Interviewer: The target is holo-[acyl-carrier-protein] synthase from a Clostridiaceae bacterium: MAVYSGIDTIRVSRIDALYKRRGPEFLSRIYTPEEMRYCQSKAKGMMESLAARFAAKEAVSKALGTGIWQRGVRFTDIEIVMEQDGRPTVSLSRGAHQVFLELGGHSISVSMTHDGDMAMAVCVIEYLASDKDGGLF

The starting nanobody, numbered sequentially along its chain, is: EVQLVESGGGLVQAGGSLRLSCVASGINLKNRLTAWYRQPPGNERDWVATIVREITTYADSVKGRFTVSRDNAKNTLYLQMNSLEPEDTATYYCWDTKSKIWGQGTLVTVSS

Modelled complex:
Amino acid sequence: MAVYSGIDTIRVSRIDALYKRRGPEFLSRIYTPEEMRYCQSKAKGMMESLAARFAAKEAVSKALGTGIWQRGVRFTDIEIVMEQDGRPTVSLSRGAHQVFLELGGHSISVSMTHDGDMAMAVCVIEYLASDKDGGLF
Amino acid sequence: EVQLVESGGGLVQAGGSLRLSCVASGINLKNRLTAWYRQPPGNERDWVATIVREITTYADSVKGRFTVSRDNAKNTLYLQMNSLEPEDTATYYCWDTKSKIWGQGTLVTVSS
Repeated sequence: MAVYSGIDTIRVSRIDALYKRRGPEFLSRIYTPEEMRYCQSKAKGMMESLAARFAAKEAVSKALGTGIWQRGVRFTDIEIVMEQDGRPTVSLSRGAHQVFLELGGHSISVSMTHDGDMAMAVCVIEYLASDKDGGLF
Repeated sequence: EVQLVESGGGLVQAGGSLRLSCVASGINLKNRLTAWYRQPPGNERDWVATIVREITTYADSVKGRFTVSRDNAKNTLYLQMNSLEPEDTATYYCWDTKSKIWGQGTLVTVSS
């Protein structure tokens, strides 16, 4: 078993400027419809929430060992889903999910925060041994 | 199928007002993130305003002059445009985040 992590930061003001210049249509290339609906429905903290999710997607891609736009990993393949208790979880789809499975991914967790103009996220992935080595039975 | 139909465009004198409508079918606009965009002649589409639930956001160029709203009973999105200027001349579109569908557009021409 191995553990791998990724971390990323981004300025909230960068996300704010992008939103003000391009609006939600452009951001829909980065964020899923549900992520946008969640963040945009907040009376306060919309840009911080968007920035934190951007950092989270980058952190996940680093923990996968790919980065964004490699091996089929796209921003919208990595969705941050809020649980009822407010805890963020990660839902992987398409290329990101495929890379996770190919590497023997067992569990994935993410944490996000923001303070002032900084948003930060960390991702931890737990990997198990490959089935190719254990498939004798 | 999802469809968005804009209406209410036309010719208006500078300083005038117009209200645009966007009637939706195939989706329920309640709780949807929807937006108004505009495309000036020969230019790219520019973001104008966004609404989700009761939260609205506006591009700096229209803030204080334009108001986006939604009538859930009529499943219709509105854009109230006041104090119109010649640079507001554009084709106006509504857009839905989830379906990624655009309307056909309605033309607004502001004369000096």

Designer: All structures and binding changes here are computed, and none is confirmed by measurement.

Interviewer: The first variant swaps I to V at position 55 and T to P at position 57. What happens?

Designer: In the binder's CDR2, I55 lies against the target's S41, K42 and A43, while T57 hydrogen-bonds to its Y19. The pair brings a large predicted loss, with no reliable binding pose. Valine is shorter, and proline lacks a hydroxyl and constrains the backbone, so either could be responsible.

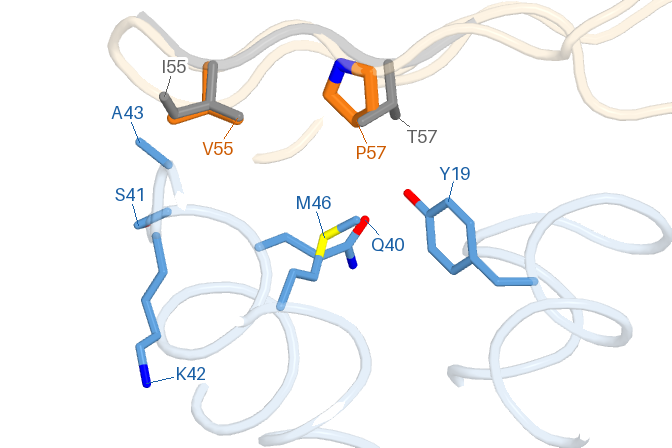
I to V at 55 and T to P at 57 near Y19, S41, K42 and A43, with old side chains gray, new ones orange and target residues blue. Here and below, any dashes link polar atoms that lie close in one sampled model; the discussion ignores those that don't recur across predictions.

Interviewer: What about L to V at position 33?

Designer: This CDR1 leucine rests on the target's P24, M36 and Q40. Predicted affinity falls sharply, and the binder's placement becomes uncertain. Valine may be too short to reach that surface.

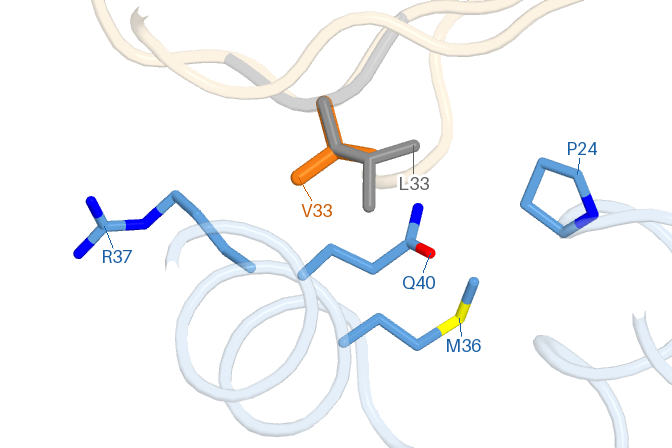
L to V at 33, overlaid on the earlier pose beside P24, M36 and Q40.

Interviewer: And L to F at position 33, with V to W at position 52?

Designer: L33 has those same partners, and V52 in CDR2 meets the target's Q40 and S41. The combination is computed to be highly unfavorable, with no dependable pose. One or both rings may crowd the target's helix.

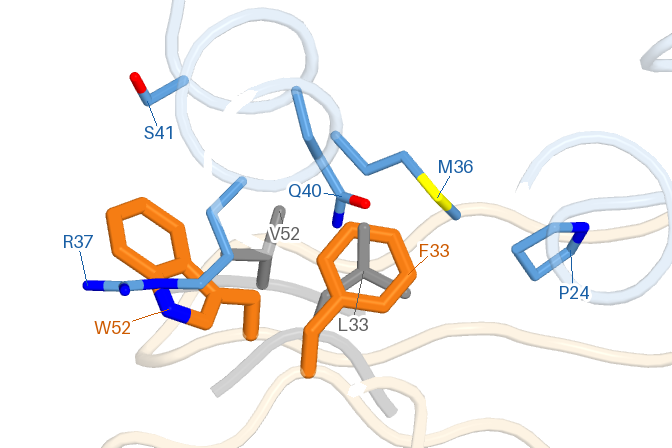
L to F at 33 and V to W at 52, near M36, Q40 and S41.

Interviewer: How does K to G at position 100 fare?

Designer: K100 in CDR3 only grazes the target's S28. Predicted affinity is essentially unchanged. Glycine makes no lasting contact, suggesting that the lysine contributes little. The starting design remains the best so far.

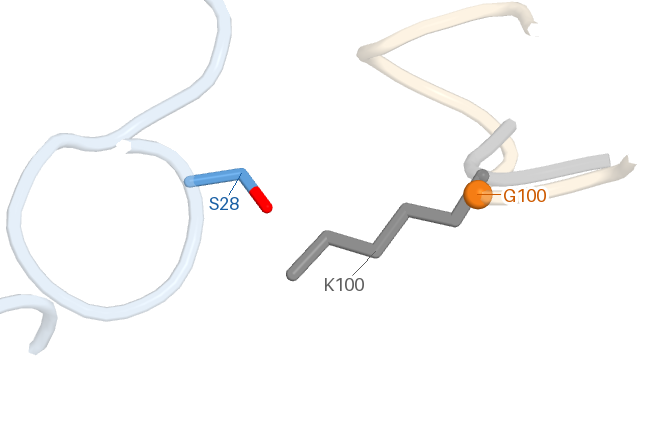
K to G at 100, near S28.

Interviewer: Next comes V to I at position 52, with T to Y at position 97.

Designer: V52 contacts the target's Q40 and S41, and T97 in CDR3 sits against its P33 and M36. The modelled interaction gets much stronger, making this the best design so far. I52 keeps Q40. Y97 spreads across the target's P24, L27, S28, P33 and M36 and hydrogen-bonds to the backbone of L27 and Y31. A ring with a polar tip plausibly suits this mix of nonpolar surface and available backbone, though the swaps share the result.

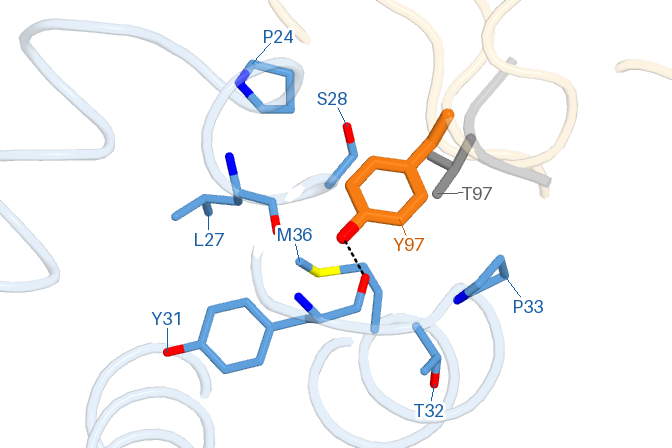
T to Y at 97, among P24, L27, S28, Y31, P33 and M36.

Interviewer: From there, what about R to Q at position 53 and Y to V at position 97?

Designer: R53 in CDR2 brushes the target's Q40, while Y97 makes the broad contact just described. Predicted affinity drops steeply. Q53 skims the target's S41, and V97 retains only M36, without the backbone bonds. Losing the tyrosine is the likelier cause, but it is not isolated here.

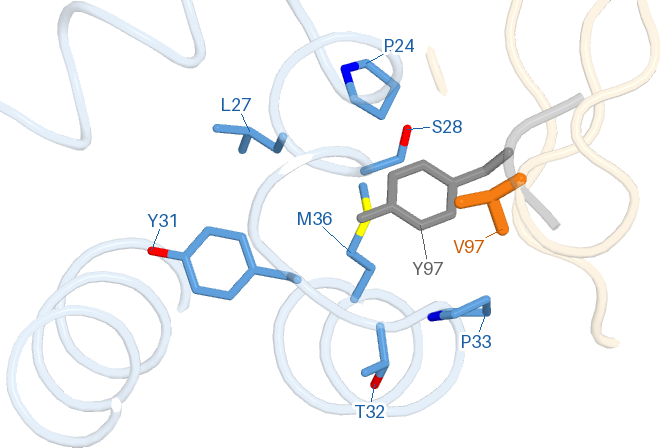
Y to V at 97, near L27, Y31, P33 and M36.

Interviewer: And Y to R at position 97 by itself?

Designer: The tyrosine covers the target's patch from P24 to M36 and bonds to its backbone. This is a large predicted loss, and no trustworthy pose emerges. Arginine can donate hydrogen bonds, but its flexible, charged side chain probably replaces the ring poorly.

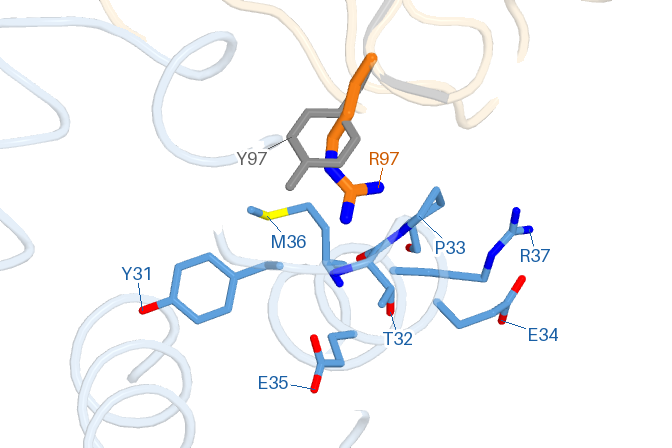
Y to R at 97, overlaid on the earlier pose near Y31, P33 and M36.

Interviewer: What follows from L to T at position 33 and K to Y at position 100?

Designer: L33 now touches the target's P24 and M36, and K100 is at the edge of its S28. The modelled interaction gets far weaker, with no convincing placement. Threonine is short like valine and more polar, which may explain it, although Y100 could contribute.

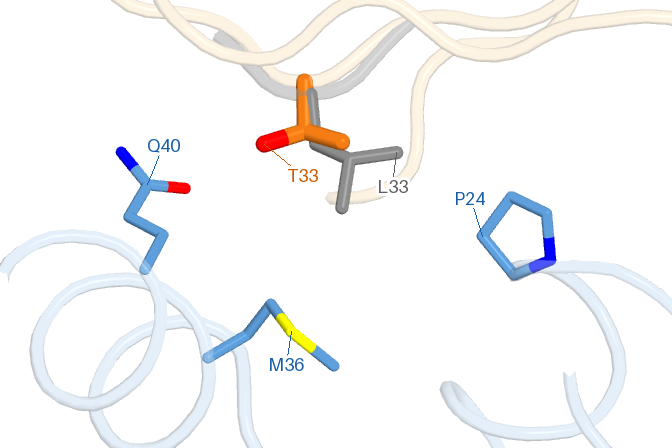
L to T at 33, overlaid on the earlier pose beside P24, M36 and Q40.

Interviewer: How about T to D at position 57 and K to L at position 98?

Designer: T57 both leans on and hydrogen-bonds to the target's Y19, and K98 in CDR3 lies against its P33. The pair is computed to be unfavorable. D57 keeps the bond but loses the packing, L98 hardly reaches P33, and the binder's T50 loses its own bond to Y19. Thinner contact at either site could account for it.

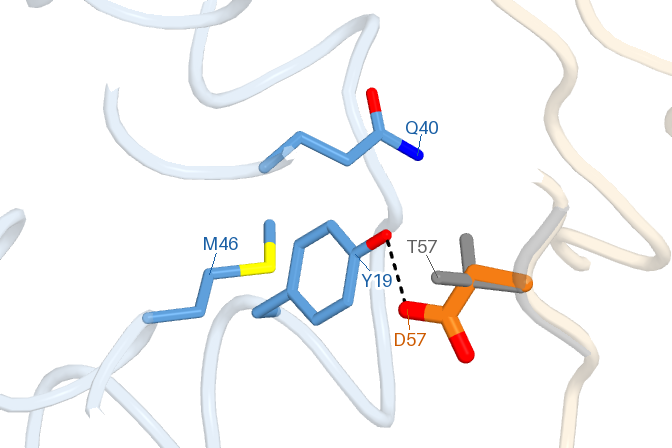
T to D at 57 near Y19, with the old binder overlaid on the new pose.

Interviewer: Take T to I at position 57, with Y to F at position 97.

Designer: T57 bonds to the target's Y19, and Y97 to the backbone of its L27 and Y31. Predicted affinity falls a long way, and the pose is unresolved. Each swap removes a hydroxyl, so lost hydrogen bonds are a plausible cause.

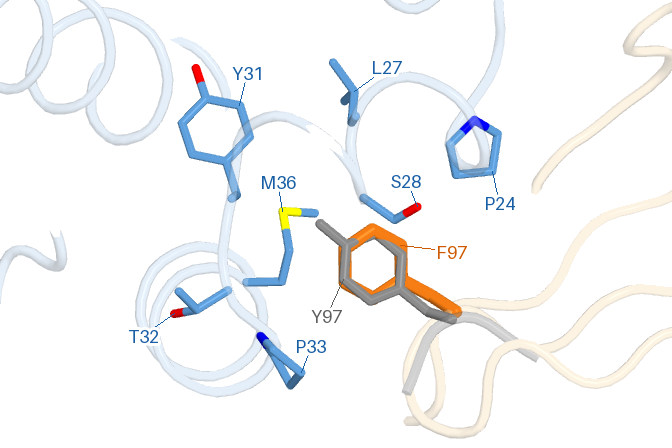
Y to F at 97, near L27, Y31, P33 and M36.

Interviewer: And Y to F at position 97 alone?

Designer: Tyrosine supplies both ring contact and backbone bonds there. The result is a predicted loss, though smaller than the pair's. F97 touches the same target surface without the bonds, so the hydroxyl appears to matter. The comparison also suggests that isoleucine at 57 adds a cost of its own.

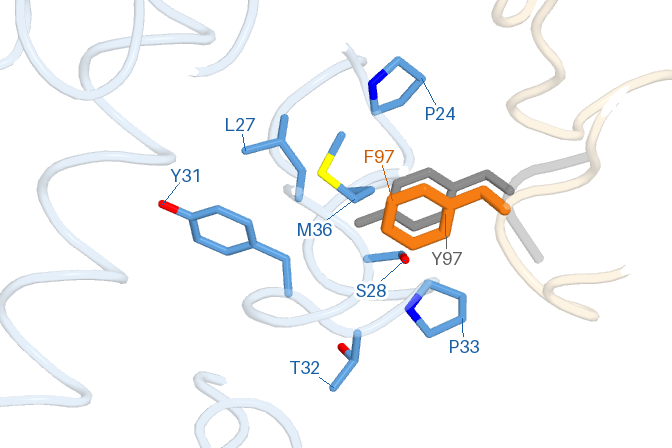
Y to F at 97 as a single swap, beside L27, S28 and Y31.

Interviewer: What about T to L at position 50 and K to E at position 98?

Designer: T50 in CDR2 hydrogen-bonds to the target's Y19, and K98 contacts its P33. Predicted affinity rises, and both swaps enter the best design so far. L50 settles against the target's P24, and E98 keeps P33. The binder's N31 and L33 gain contact with the target's R37, while L33 leaves P24 and T57 loses its bond to Y19. Leucine may suit the nonpolar proline, and glutamate the positive charge of R37, but their shares are unknown.

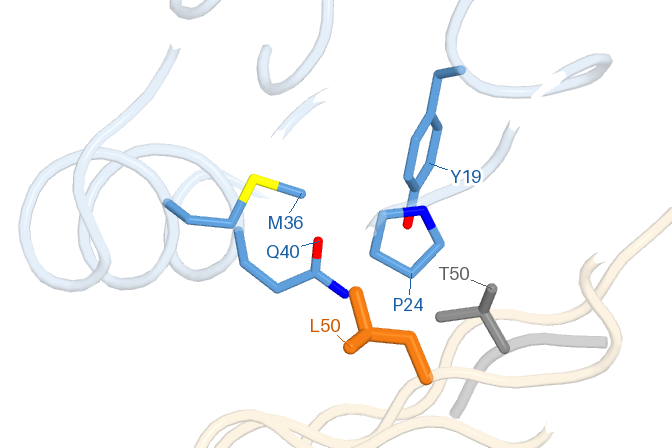
T to L at 50, near Y19 and P24.

Interviewer: Then L to R at position 50?

Designer: L50 rests against the target's P24. The swap is computed to be strongly unfavorable. Yet R50 touches P24 and Y19 and bonds to Y19, and E98 gains a salt bridge to the target's R37. The binder's framework residues Y37 and W47 lose contact with P24 and Y19, respectively, so arginine may disturb the surrounding fit. Burying its charge could also be costly.

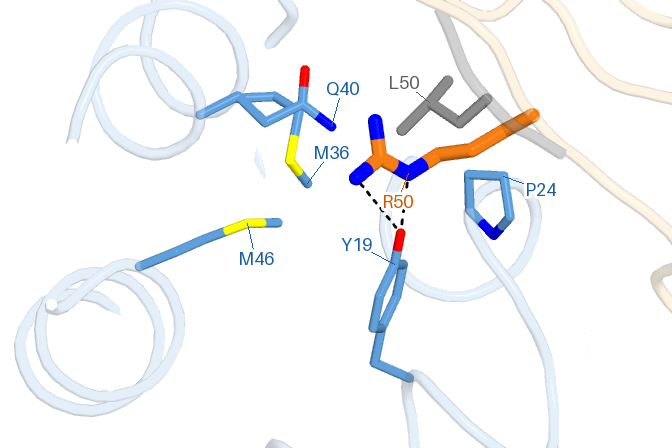
L to R at 50, near Y19, P24 and M36.

Interviewer: And L to T at position 50, with Y to F at position 97?

Designer: L50 meets the target's P24, while Y97 now bonds to the backbone of its L27, S28 and Y31. The modelled interaction gets weaker. T50 only skims the target, and F97 keeps broad contact without those bonds. Phenylalanine already gives a predicted loss alone, so this says little about threonine.

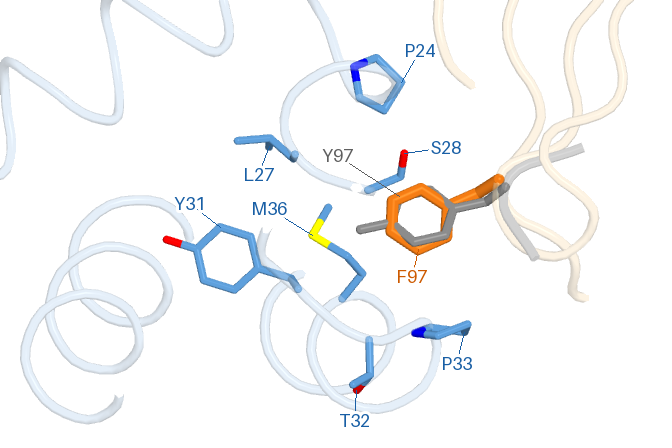
Y to F at 97, among L27, S28, Y31, T32 and P33.

Interviewer: What do I to L at position 55 and E to G at position 98 do?

Designer: I55 now lies against the target's Q40, and E98 against its P33. Together they give a large predicted loss. L55 keeps Q40, G98 makes only faint contact with P33, and the binder's L33 loses the target's R37. Glycine may loosen CDR3, but these modest contact changes do not explain the size of the drop.

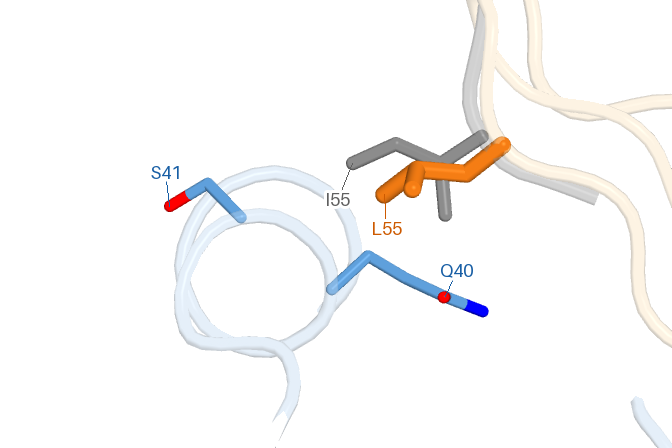
I to L at 55, beside Q40 and S41.

Interviewer: How does L to I at position 33 fare?

Designer: The binder's L33 now touches the target's P33, M36 and R37. The swap is computed to be favorable and becomes the best design so far. I33 keeps P33 and R37 but leaves M36, while Y97 regains packing against the target's L27. Isoleucine preserves leucine's nonpolar bulk and may fit better, though the contacts offer no clear explanation.

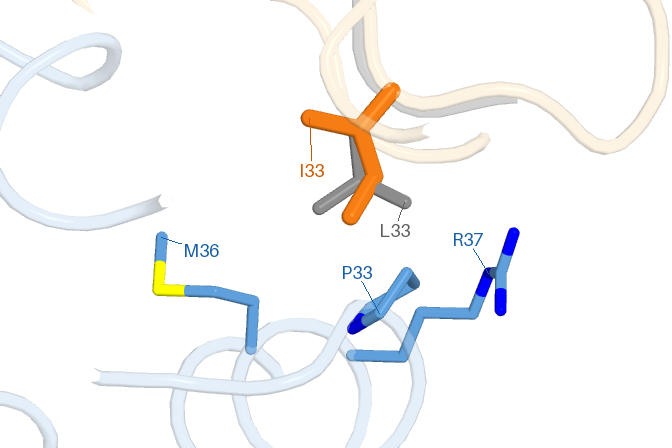
L to I at 33, beside the target's P33, M36 and R37.

Interviewer: What about A to E at position 35 and I to R at position 52?

Designer: A35 in CDR1 just reaches the target's P24, and I52 lies along its R37 and Q40. Predicted affinity falls heavily, leaving no credible pose. Glutamate may force a charge into a tight space, and arginine may repel the target's R37. Either could be the cause.

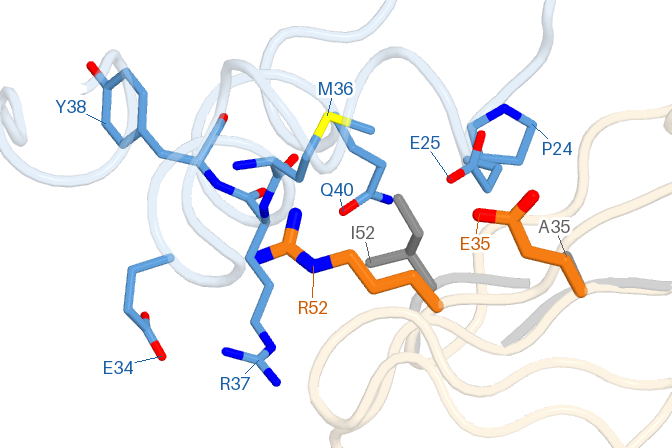
A to E at 35 and I to R at 52, overlaid on the earlier pose near P24, R37 and Q40.

Interviewer: Which design is best overall?

Designer: The one carrying I33, L50, I52, Y97 and E98, which has a confidently modelled interface and a large predicted gain over the start: EVQLVESGGGLVQAGGSLRLSCVASGINLKNRITAWYRQPPGNERDWVALIIREITTYADSVKGRFTVSRDNAKNTLYLQMNSLEPEDTATYYCWDYESKIWGQGTLVTVSS

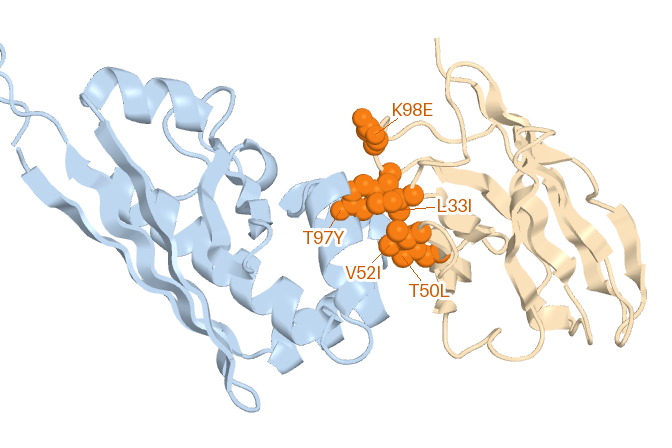
The final complex, with the target pale blue, the binder pale orange and the changed side chains as orange spheres.

Interviewer: So what does this target want from a binder?

Designer: Most clearly, the predictions favor tyrosine at 97, with its ring against the target's P33 and M36 and its hydroxyl available to the backbone around L27, S28 and Y31. They also favor medium-sized nonpolar side chains: isoleucine at 33 against the target's P33 and R37, leucine at 50 against Y19 and P24, and isoleucines at 52 and 55 by Q40. Threonine at 57 bonds to the target's Y19, and glutamate at 98 touches its P33. The evidence for 52, 55, 57 and 98 comes only from paired swaps.

The binder's Y37, W47, W95 and W102 form an aromatic surface around the target's P24 and E25. They are never swapped, so their importance is inferred from contacts. Position 100 appears to contribute little.

The predictions disfavor shortening the side chain at 33, removing the hydroxyl at 97, and placing arginine at 50 or 97. Less certainly, they argue against bulky rings at 33 and 52, charges at 35 and 52, and glycine at 98.